The starting design was a nanobody (VHH) modelled against a DUF2750 domain-containing protein from Photobacterium, with all three CDR loops resting on a hydrophobic patch bordered by acidic residues.

Target sequence: MTKLTADIQANKDLFVTDTQETRIVWGLCNEEGDWLSVESSEFEESEVMPFWSTEADAKVQCEEEWAEFTPTEVPLDVFLEDWMITLSEDEVLVGLNWNSSLEGTETEATNVAKLYL

Starting nanobody: EVQLLESGGGLVQPGGSLRLSCAASGFKFGYMAMSWVRQAPGKGPEWVSGIVFNGSRTLYADSVKGRFTISRDNSKNTLYLQMNSLRAEDTAVYYCAKGLYAMTRSLRDGYRGQGTLVTVSS

The two are predicted to dock like this:
Amino acid sequence: MTKLTADIQANKDLFVTDTQETRIVWGLCNEEGDWLSVESSEFEESEVMPFWSTEADAKVQCEEEWAEFTPTEVPLDVFLEDWMITLSEDEVLVGLNWNSSLEGTETEATNVAKLYL
Amino acid sequence: EVQLLESGGGLVQPGGSLRLSCAASGFKFGYMAMSWVRQAPGKGPEWVSGIVFNGSRTLYADSVKGRFTISRDNSKNTLYLQMNSLRAEDTAVYYCAKGLYAMTRSLRDGYRGQGTLVTVSS
């Protein structure tokens, strides 16, 4: 069941709430093992890797240009402890619970763990 | 702290074989993609092969397809490269590298080991 709306801040808050409960984060991965990243709409020359708090909301995105991707789970501790460090060092931004119109939070990976304090 | 330790290099004649290993620690190995990247003397780094986090997909540079096989054992936190039919042009220092993508050309100090030398020579 999809949960995301036009309320970007609520979707961001939901990301934290859902993942604290399930301990799972969803990214988009294709058969070649590539994780989806896209150009930032807010920051020129920046890449953003989007993530979702539920499989259903991630699955909504797997159409057209993104049809090759499948929602793929990452444990929350791996996401926060390993992935956020790697993305920060690669200067890749993090997208959180983008809605079906691809609207949502884009933030530096170093700021993501702070949301769980 | 992330540590990657390559081993298994050495001197081998053309047509020979070597098996490289990379022992990993300090991170959740089974959730990271891994690559082998080599650097010949006086040249820039060249991506050789990559493997996705769960081992289900492997990728190879055209120059090594059919001769090299990448694999991983997530229970042992170890990455492998089986190199067969070696040629003089395979002479290089071979590094293992971690990342989110199976294809990387970067040899960042925090994300690769010290390397293991492979010399293919008569």
């Amino acid at each position: 069941m999809t949960k995301l709306t036009a309320d970007i801040q609520a979707n961001k808050d939901l990301f934290v709430t859902d993942t604290q409960e399930t301990r799972i984060v969803w990214g988009l991965c294709n058969e070649e093992g590539d994780w989806l990243s896209v150009e930032s709409s807010e920051f020129e020359e920046s890449e953003v890797m989007p993530f979702w708090s539920t499989e259903a909301d991630a699955k909504v995105q797997c159409e057209e240009e993104w049809a090759e991707f499948t929602p793929t789970e990452v444990p929350l501790d791996v996401f926060l402890e390993d992935w956020m460090i790697t993305l920060s060092e690669d200067e890749v931004l993090v997208g959180l619970n983008w809605n079906s119109s691809l609207e949502g939070t884009e933030t530096e990976a170093t700021n993501v763990a702070k949301l769980y304090l | 702290e992330v540590q990657l330790l390559e081993s298994g290099g050495g001197l081998v004649q053309p047509g020979g074989s070597l098996r490289l290993s990379c022992a990993a620690s300090g991170f959740k190995f089974g959730y990271m993609a891994m690559s082998w990247v080599r650097q010949a003397p006086g040249k820039g780094p060249e991506w050789v092969s990559g493997i996705v986090f769960n081992g289900s997909r492997t990728l190879y540079a055209d120059s090594v397809k059919g001769r090299f096989t990448i694999s991983r054992d997530n229970s042992k936190n170890t990455l492998y490269l089986q190199m067969n039919s070696l040629r003089a042009e395979d002479t290089a220092v071979y590094y293992c590298a971690k990342g989110l993508y199976a294809m990387t050309r970067s040899l960042r100090d925090g994300y690769r080991g010290q390397g293991t030398l492979v010399t293919v020579s008569s």

Numbering is sequential along each chain, without an antibody scheme. In CDR1, Lys28, Tyr31 and Met32 covered target Pro75, Val78 and Asp82. In CDR2, Val52, Phe53 and Arg57 met target Cys29, Glu32, Gly33 and Trp35. In CDR3, Leu100 sat among target Met49, Trp83, Thr86 and Leu87, Tyr101 also touched that methionine, and Arg108 and Tyr111 reached target Glu89.

All structures and binding effects described here were computed, not measured. Each trial altered the best design so far, called the template.

## Trial 1: positions 57 and 59

The binder received lysine in place of Arg57, which touched target Glu32, and tyrosine in place of Leu59, which had no stable contact. The variant ranked level with the template and was set aside. Lys57 kept the contact and Tyr59 hydrogen-bonded to target Asp34, without net benefit.

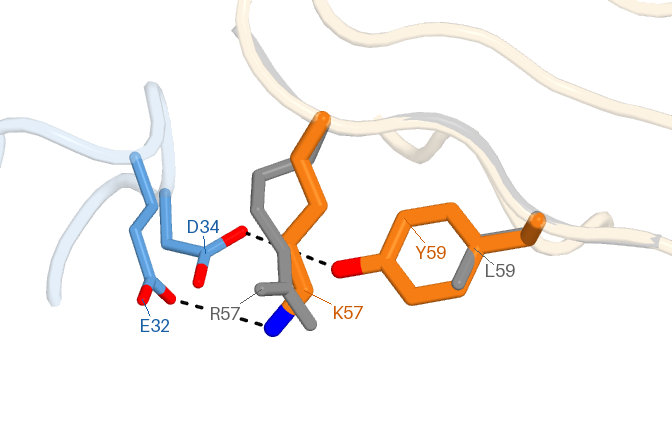
Lysine in place of Arg57 and tyrosine in place of Leu59 (old gray, new orange) near target Glu32 and Asp34 (blue), with the old binder overlaid on the new pose. Only one of the repeated predictions is pictured each time, with dashes for its possible hydrogen bonds; a bond that most other predictions lack is treated as absent in the text.

## Trial 2: positions 28 and 56

Glutamate went in place of Lys28, which lay against target Val78, and glycine in place of Ser56, which lacked a steady partner. The modelled interface improved, making this the template. Glu28 retained Val78 and added a backbone hydrogen bond to target Asp82, while Gly56 grazed target Glu32. Either change could have been responsible.

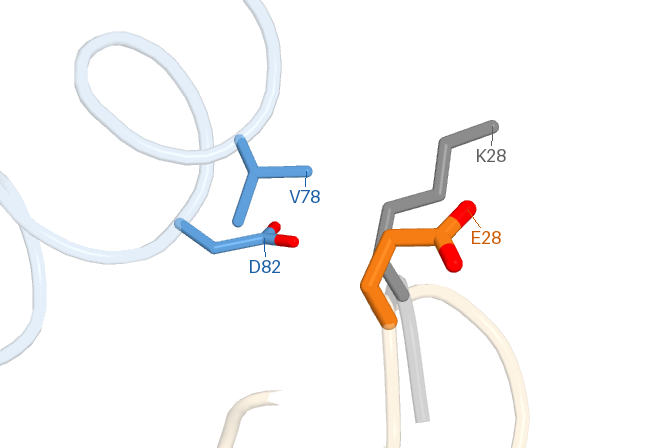
Glutamate in place of Lys28, with target Val78 and Asp82.

## Trial 3: positions 100 and 111

Valine was tried in place of Leu100, then touching target Met49, Trp83 and Leu87, with alanine in place of Tyr111, beside target Glu89. Predicted binding hardly moved, and the template stayed. Val100 kept those partners and added target Thr86, binder Met32 reached Trp83, and Ala111 lost contact. Gains and losses may have cancelled.

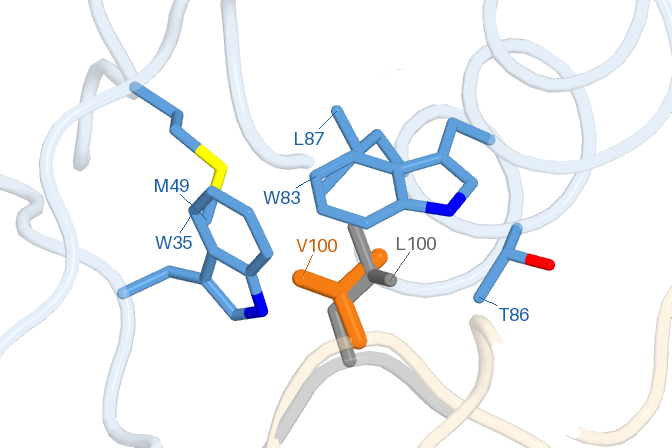
Valine in place of Leu100, with target Met49, Trp83, Thr86 and Leu87.

## Trial 4: positions 100 and 101

This variant had phenylalanine in place of Leu100, in the same hydrophobic pocket, and histidine in place of Tyr101, which touched target Met49 and hydrogen-bonded to target Ser37. It scored below the template. Phe100 held the pocket, but His101 left Met49 and made only glancing contacts. Binder Tyr31 lost its backbone hydrogen bond to target Trp83, although binder Arg108 gained a salt bridge to target Asp90. Crowding or reduced hydrophobic cover could explain the decline.

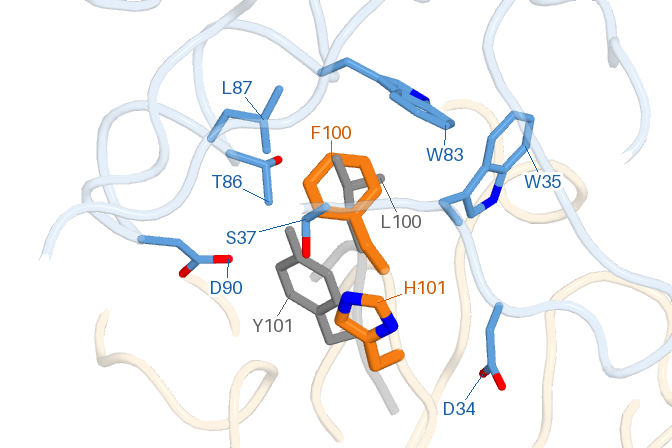
Phenylalanine in place of Leu100 and histidine in place of Tyr101, with target Trp35, Ser37, Trp83 and Leu87.

## Trial 5: position 28

The only change was tyrosine in place of Glu28, which contacted target Val78 and Asp82. This was predicted to boost binding and was carried forward. The contacts stayed the same, but removing a negative charge from an acidic neighbourhood may have helped.

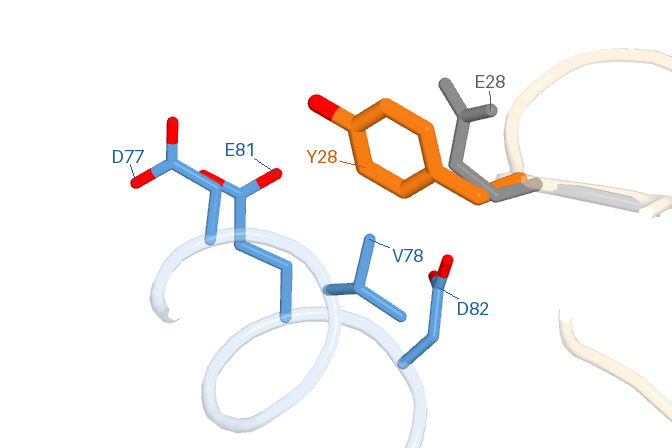
Tyrosine in place of Glu28, with target Asp77, Val78, Glu81 and Asp82.

## Trial 6: position 53

Methionine stood in place of Phe53, whose ring rested on target Cys29, Gly33 and Trp35. The design ranked lower. Met53 retained only Trp35, suggesting that a flexible chain covered this surface less well than a flat ring.

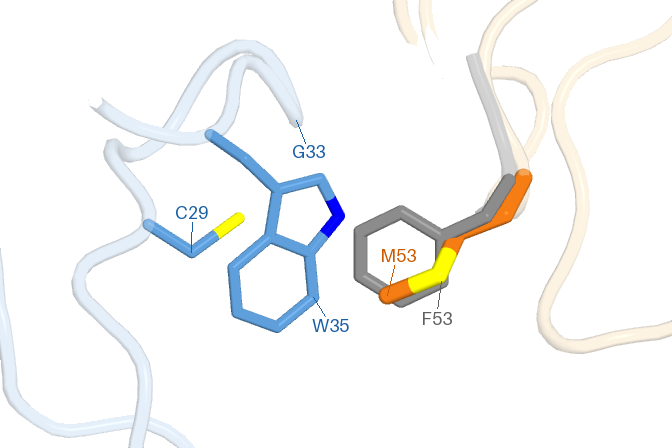
Methionine in place of Phe53, with target Cys29, Gly33 and Trp35.

## Trial 7: positions 28 and 109

Serine went in place of both Tyr28, which contacted target Val78 and Asp82, and Asp109, which had no regular partner. The ranking was essentially unchanged, so the template remained. Ser28 kept both contacts and added a hydrogen bond to Asp82, while Ser109 brushed target Glu89. A ring at position 28 therefore seemed dispensable.

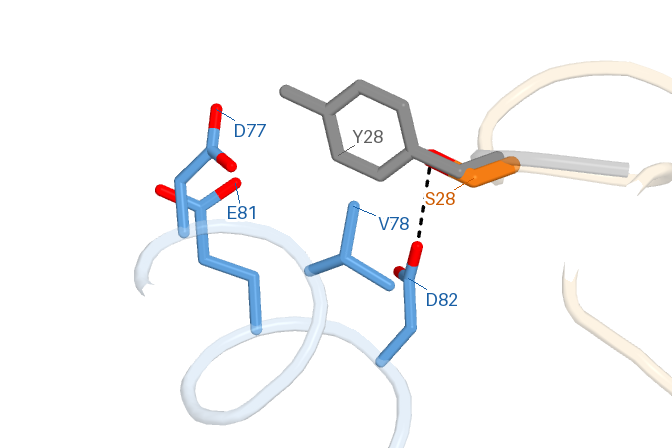
Serine in place of Tyr28, with target Val78 and Asp82.

## Trial 8: positions 27 and 105

The changes were alanine in place of Phe27, which skimmed target Asp82, and serine in place of Arg105, which formed a salt bridge with target Glu47. The modelled interface deteriorated sharply. Neither new residue held a contact, and the pose shifted: binder Tyr28 and Tyr31 lost their backbone hydrogen bonds and bonded instead to target Asp77 and Glu73. Losing the salt bridge, or phenylalanine's possible support of CDR1, may have unseated the binder.

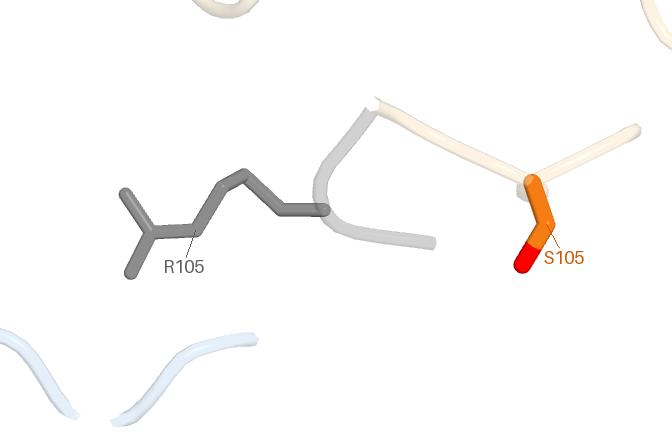
Serine in place of Arg105, with the old binder overlaid on the new pose.

## Trial 9: positions 57 and 100

Glutamine was put in place of Arg57, by now salt-bridged to target Glu32 and Asp34, and isoleucine in place of the pocket residue Leu100. Together they were predicted to diminish binding. Gln57 touched Glu32 without either bridge, whereas Ile100 kept leucine's partners and added target Thr86. The lost charge was the likelier cause, though it was not tested alone.

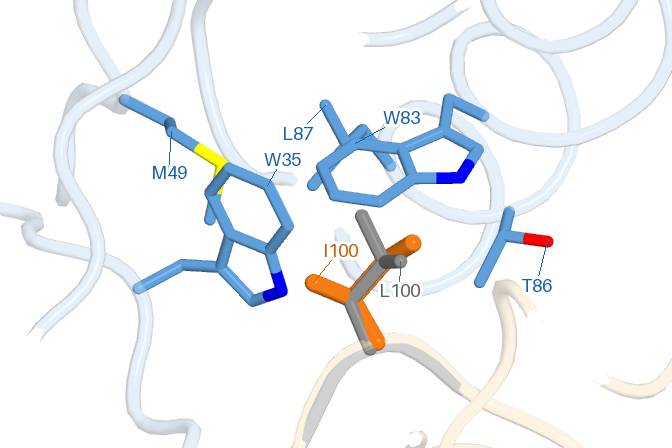
Isoleucine in place of Leu100, with target Met49, Trp83, Thr86 and Leu87.

## Trial 10: positions 28 and 100

Asparagine in place of Tyr28, beside target Val78 and Asp82, accompanied tryptophan in place of Leu100, among target Met49, Trp83 and Leu87. The variant scored far below the template. It could not be placed reliably on the target, so no contacts could be read. Tryptophan may have been too large for the pocket.

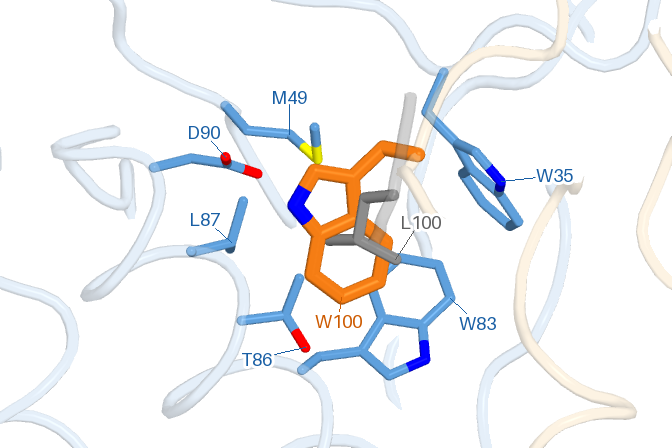
Tryptophan in place of Leu100, with target Met49, Trp83 and Leu87.

## Trial 11: positions 28 and 102

The binder took lysine in place of Tyr28, again at target Val78 and Asp82, and leucine in place of Ala102, which had no lasting contact. It ranked much lower. Lys28 preserved both contacts, Leu102 grazed target Asp34, and binder Leu100 gained target Thr86. These contacts did not explain so large a fall.

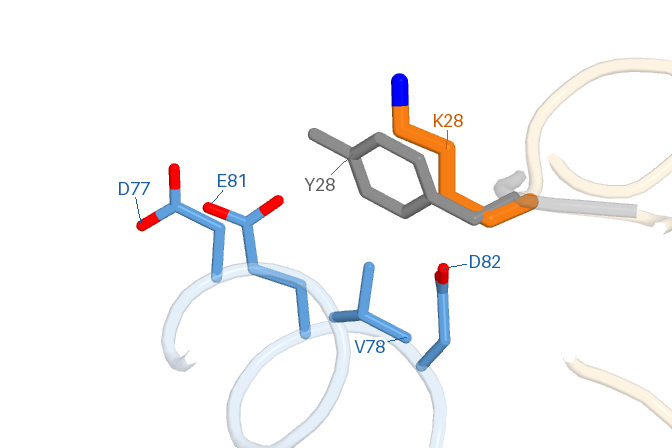
Lysine in place of Tyr28, with target Val78 and Asp82.

## Trial 12: positions 28 and 99

Threonine went in place of Tyr28, at the same target site, and serine in place of Gly99, which lightly touched target Thr86. The modelled interface deteriorated. Yet Thr28 kept tyrosine's contacts and Ser99 hydrogen-bonded to target Asp90, leaving the cause unclear.

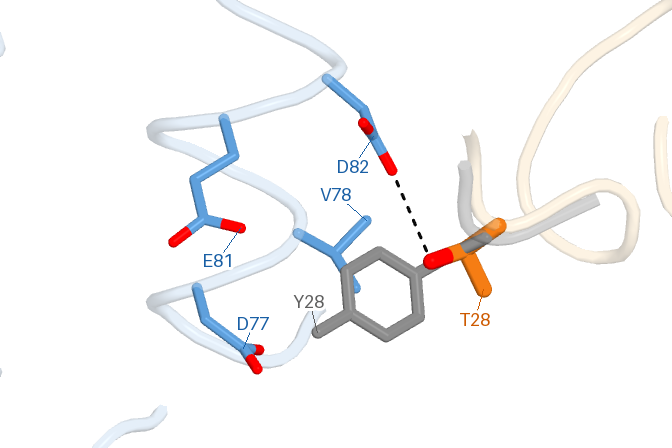
Threonine in place of Tyr28, with target Val78 and Asp82.

## Trial 13: position 53

Isoleucine was tested in place of Phe53, the ring over target Cys29, Gly33 and Trp35. This was predicted to diminish binding greatly. No dependable pose emerged, perhaps because a branched aliphatic chain could not reproduce the broad aromatic face.

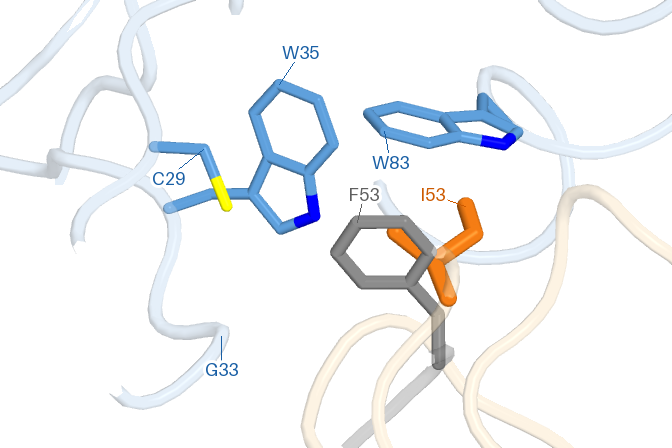
Isoleucine in place of Phe53, with target Cys29, Gly33, Trp35 and Trp83.

## Trial 14: positions 57 and 100

Tyrosine in place of Arg57, the partner of target Glu32 and Asp34, was combined with isoleucine in place of Leu100 in the pocket. The design ranked far lower. Tyr57 touched Glu32 without salt bridges, Ile100 left target Met49 and gained target Trp35 and Thr86, and binder Met32 lost Thr86. Only position 57 differed from trial 9, so tyrosine's bulk probably compounded the lost charge.

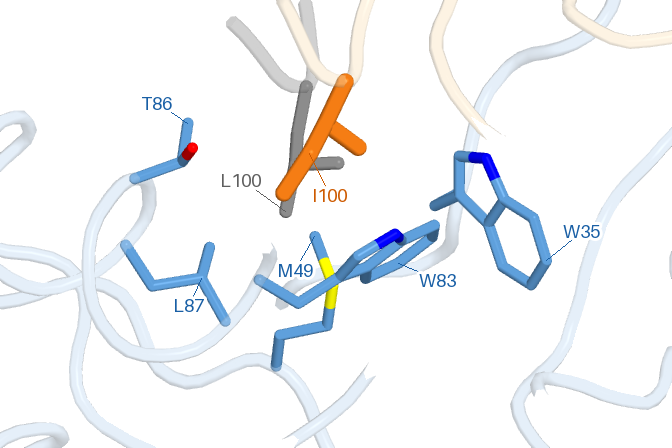
Isoleucine in place of Leu100, with target Trp35, Met49, Trp83 and Thr86.

## Trial 15: position 53

Serine went in place of Phe53, which covered target Cys29, Gly33 and Trp35. The result scored far below the template. Ser53 made no persistent contact, presumably being too small and polar for this surface.

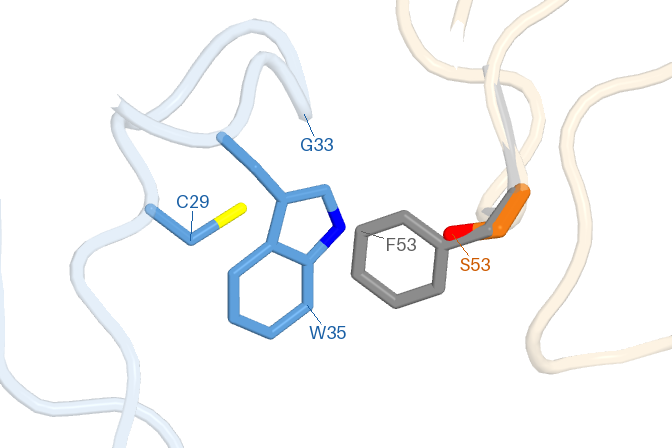
Serine in place of Phe53, with target Cys29, Gly33 and Trp35.

## Trial 16: position 101

Phenylalanine stood in place of Tyr101, which in this template touched target Met49 and Val92. The variant ranked higher and became the template. Phe101 kept both contacts. Tyrosine's hydroxyl no longer had a hydrogen bond to the target, so removing it plausibly made the ring easier to bury.

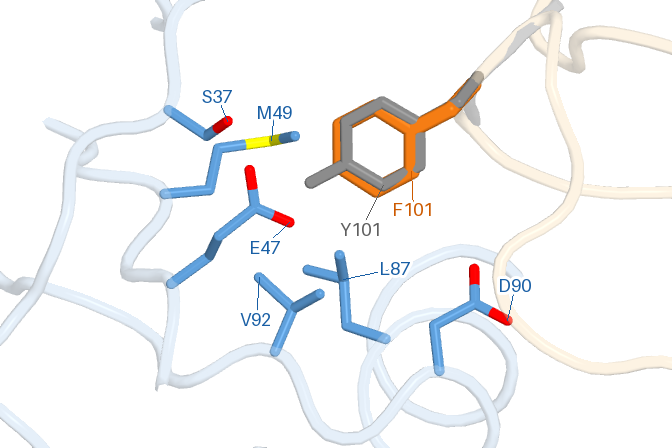
Phenylalanine in place of Tyr101, with target Ser37, Met49 and Val92.

## Trial 17: position 32

Leucine was tried in place of Met32, which lay against target Thr86. It scored about the same and was not kept. Leu32 and binder Tyr31 gained contact with target Trp83, and binder Lys98 formed a salt bridge with target Glu89. The two similarly sized hydrophobic residues seemed interchangeable despite the extra contacts.

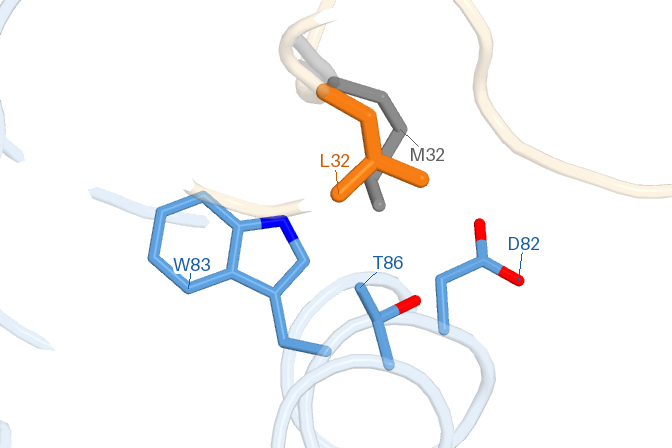
Leucine in place of Met32, with target Asp82, Trp83 and Thr86.

## Trial 18: positions 56 and 111

Lysine went in place of both Gly56, which grazed target Glu32, and Tyr111, which touched and hydrogen-bonded to target Glu89. The modelled interface improved, and both changes were kept. Lys56 settled against Glu32, while Lys111 only brushed Glu89. Binder Met32 reached target Trp83, binder Arg57 leaned on target Asp34, and binder Lys98 bridged to Glu89, though binder Phe101 lost target Val92. Extra positive charge probably suited the acidic surface, but neither lysine was tested alone.

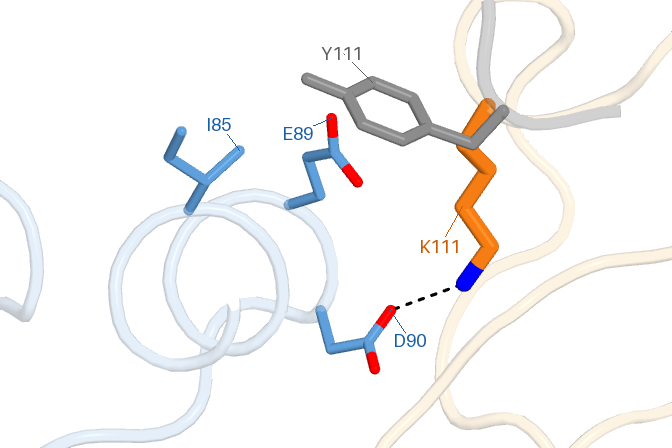
Lysine in place of Tyr111, with target Ile85, Glu89 and Asp90.

## Trial 19: position 99

Serine was put in place of Gly99, which skimmed target Thr86 and Asp90. Predicted binding held steady, and the template was retained. Ser99 hydrogen-bonded to Asp90, perhaps merely replacing bonds to water. This hinted that threonine caused the decline in trial 12, although the templates differed.

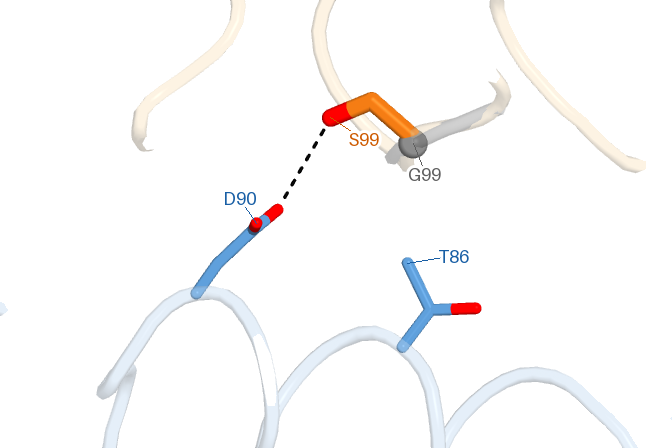
Serine in place of Gly99, with target Thr86 and Asp90.

## The resulting design

The best design came from trial 18 and ranked far higher than the start, with a confidently predicted interface. It carried tyrosine in place of Lys28, lysine in place of Ser56, phenylalanine in place of Tyr101 and lysine in place of Tyr111.

Final sequence: EVQLLESGGGLVQPGGSLRLSCAASGFYFGYMAMSWVRQAPGKGPEWVSGIVFNGKRTLYADSVKGRFTISRDNSKNTLYLQMNSLRAEDTAVYYCAKGLFAMTRSLRDGKRGQGTLVTVSS

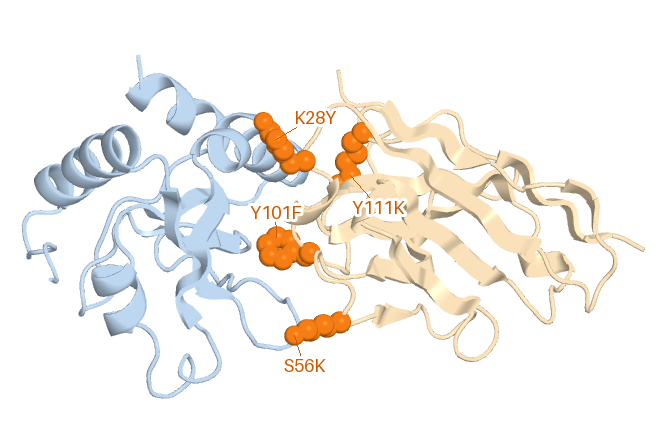
The final complex, with the target pale blue, the binder pale orange and side chains differing from the start as orange spheres.

The predictions favored a closely fitted hydrophobic centre: binder Phe53 over target Cys29, Gly33 and Trp35, a modest aliphatic residue at binder position 100 among target Met49, Trp83 and Leu87, and phenylalanine at 101. In CDR1, Tyr31 covered target Pro75 and Val78, methionine or leucine served at 32, and tyrosine, or possibly serine, suited 28.

Around that centre they favored positive charge, with binder Lys56 and Arg57 at the target's Glu32–Asp34 loop, binder Lys98 at target Glu89, and binder Arg105 at target Glu47. Added hydrogen bonds alone promised little. The variants to avoid were those that removed the ring at 53 and, on the less certain evidence of paired changes, those that lost either arginine or put an aromatic residue at 100, histidine at 101 or leucine at 102.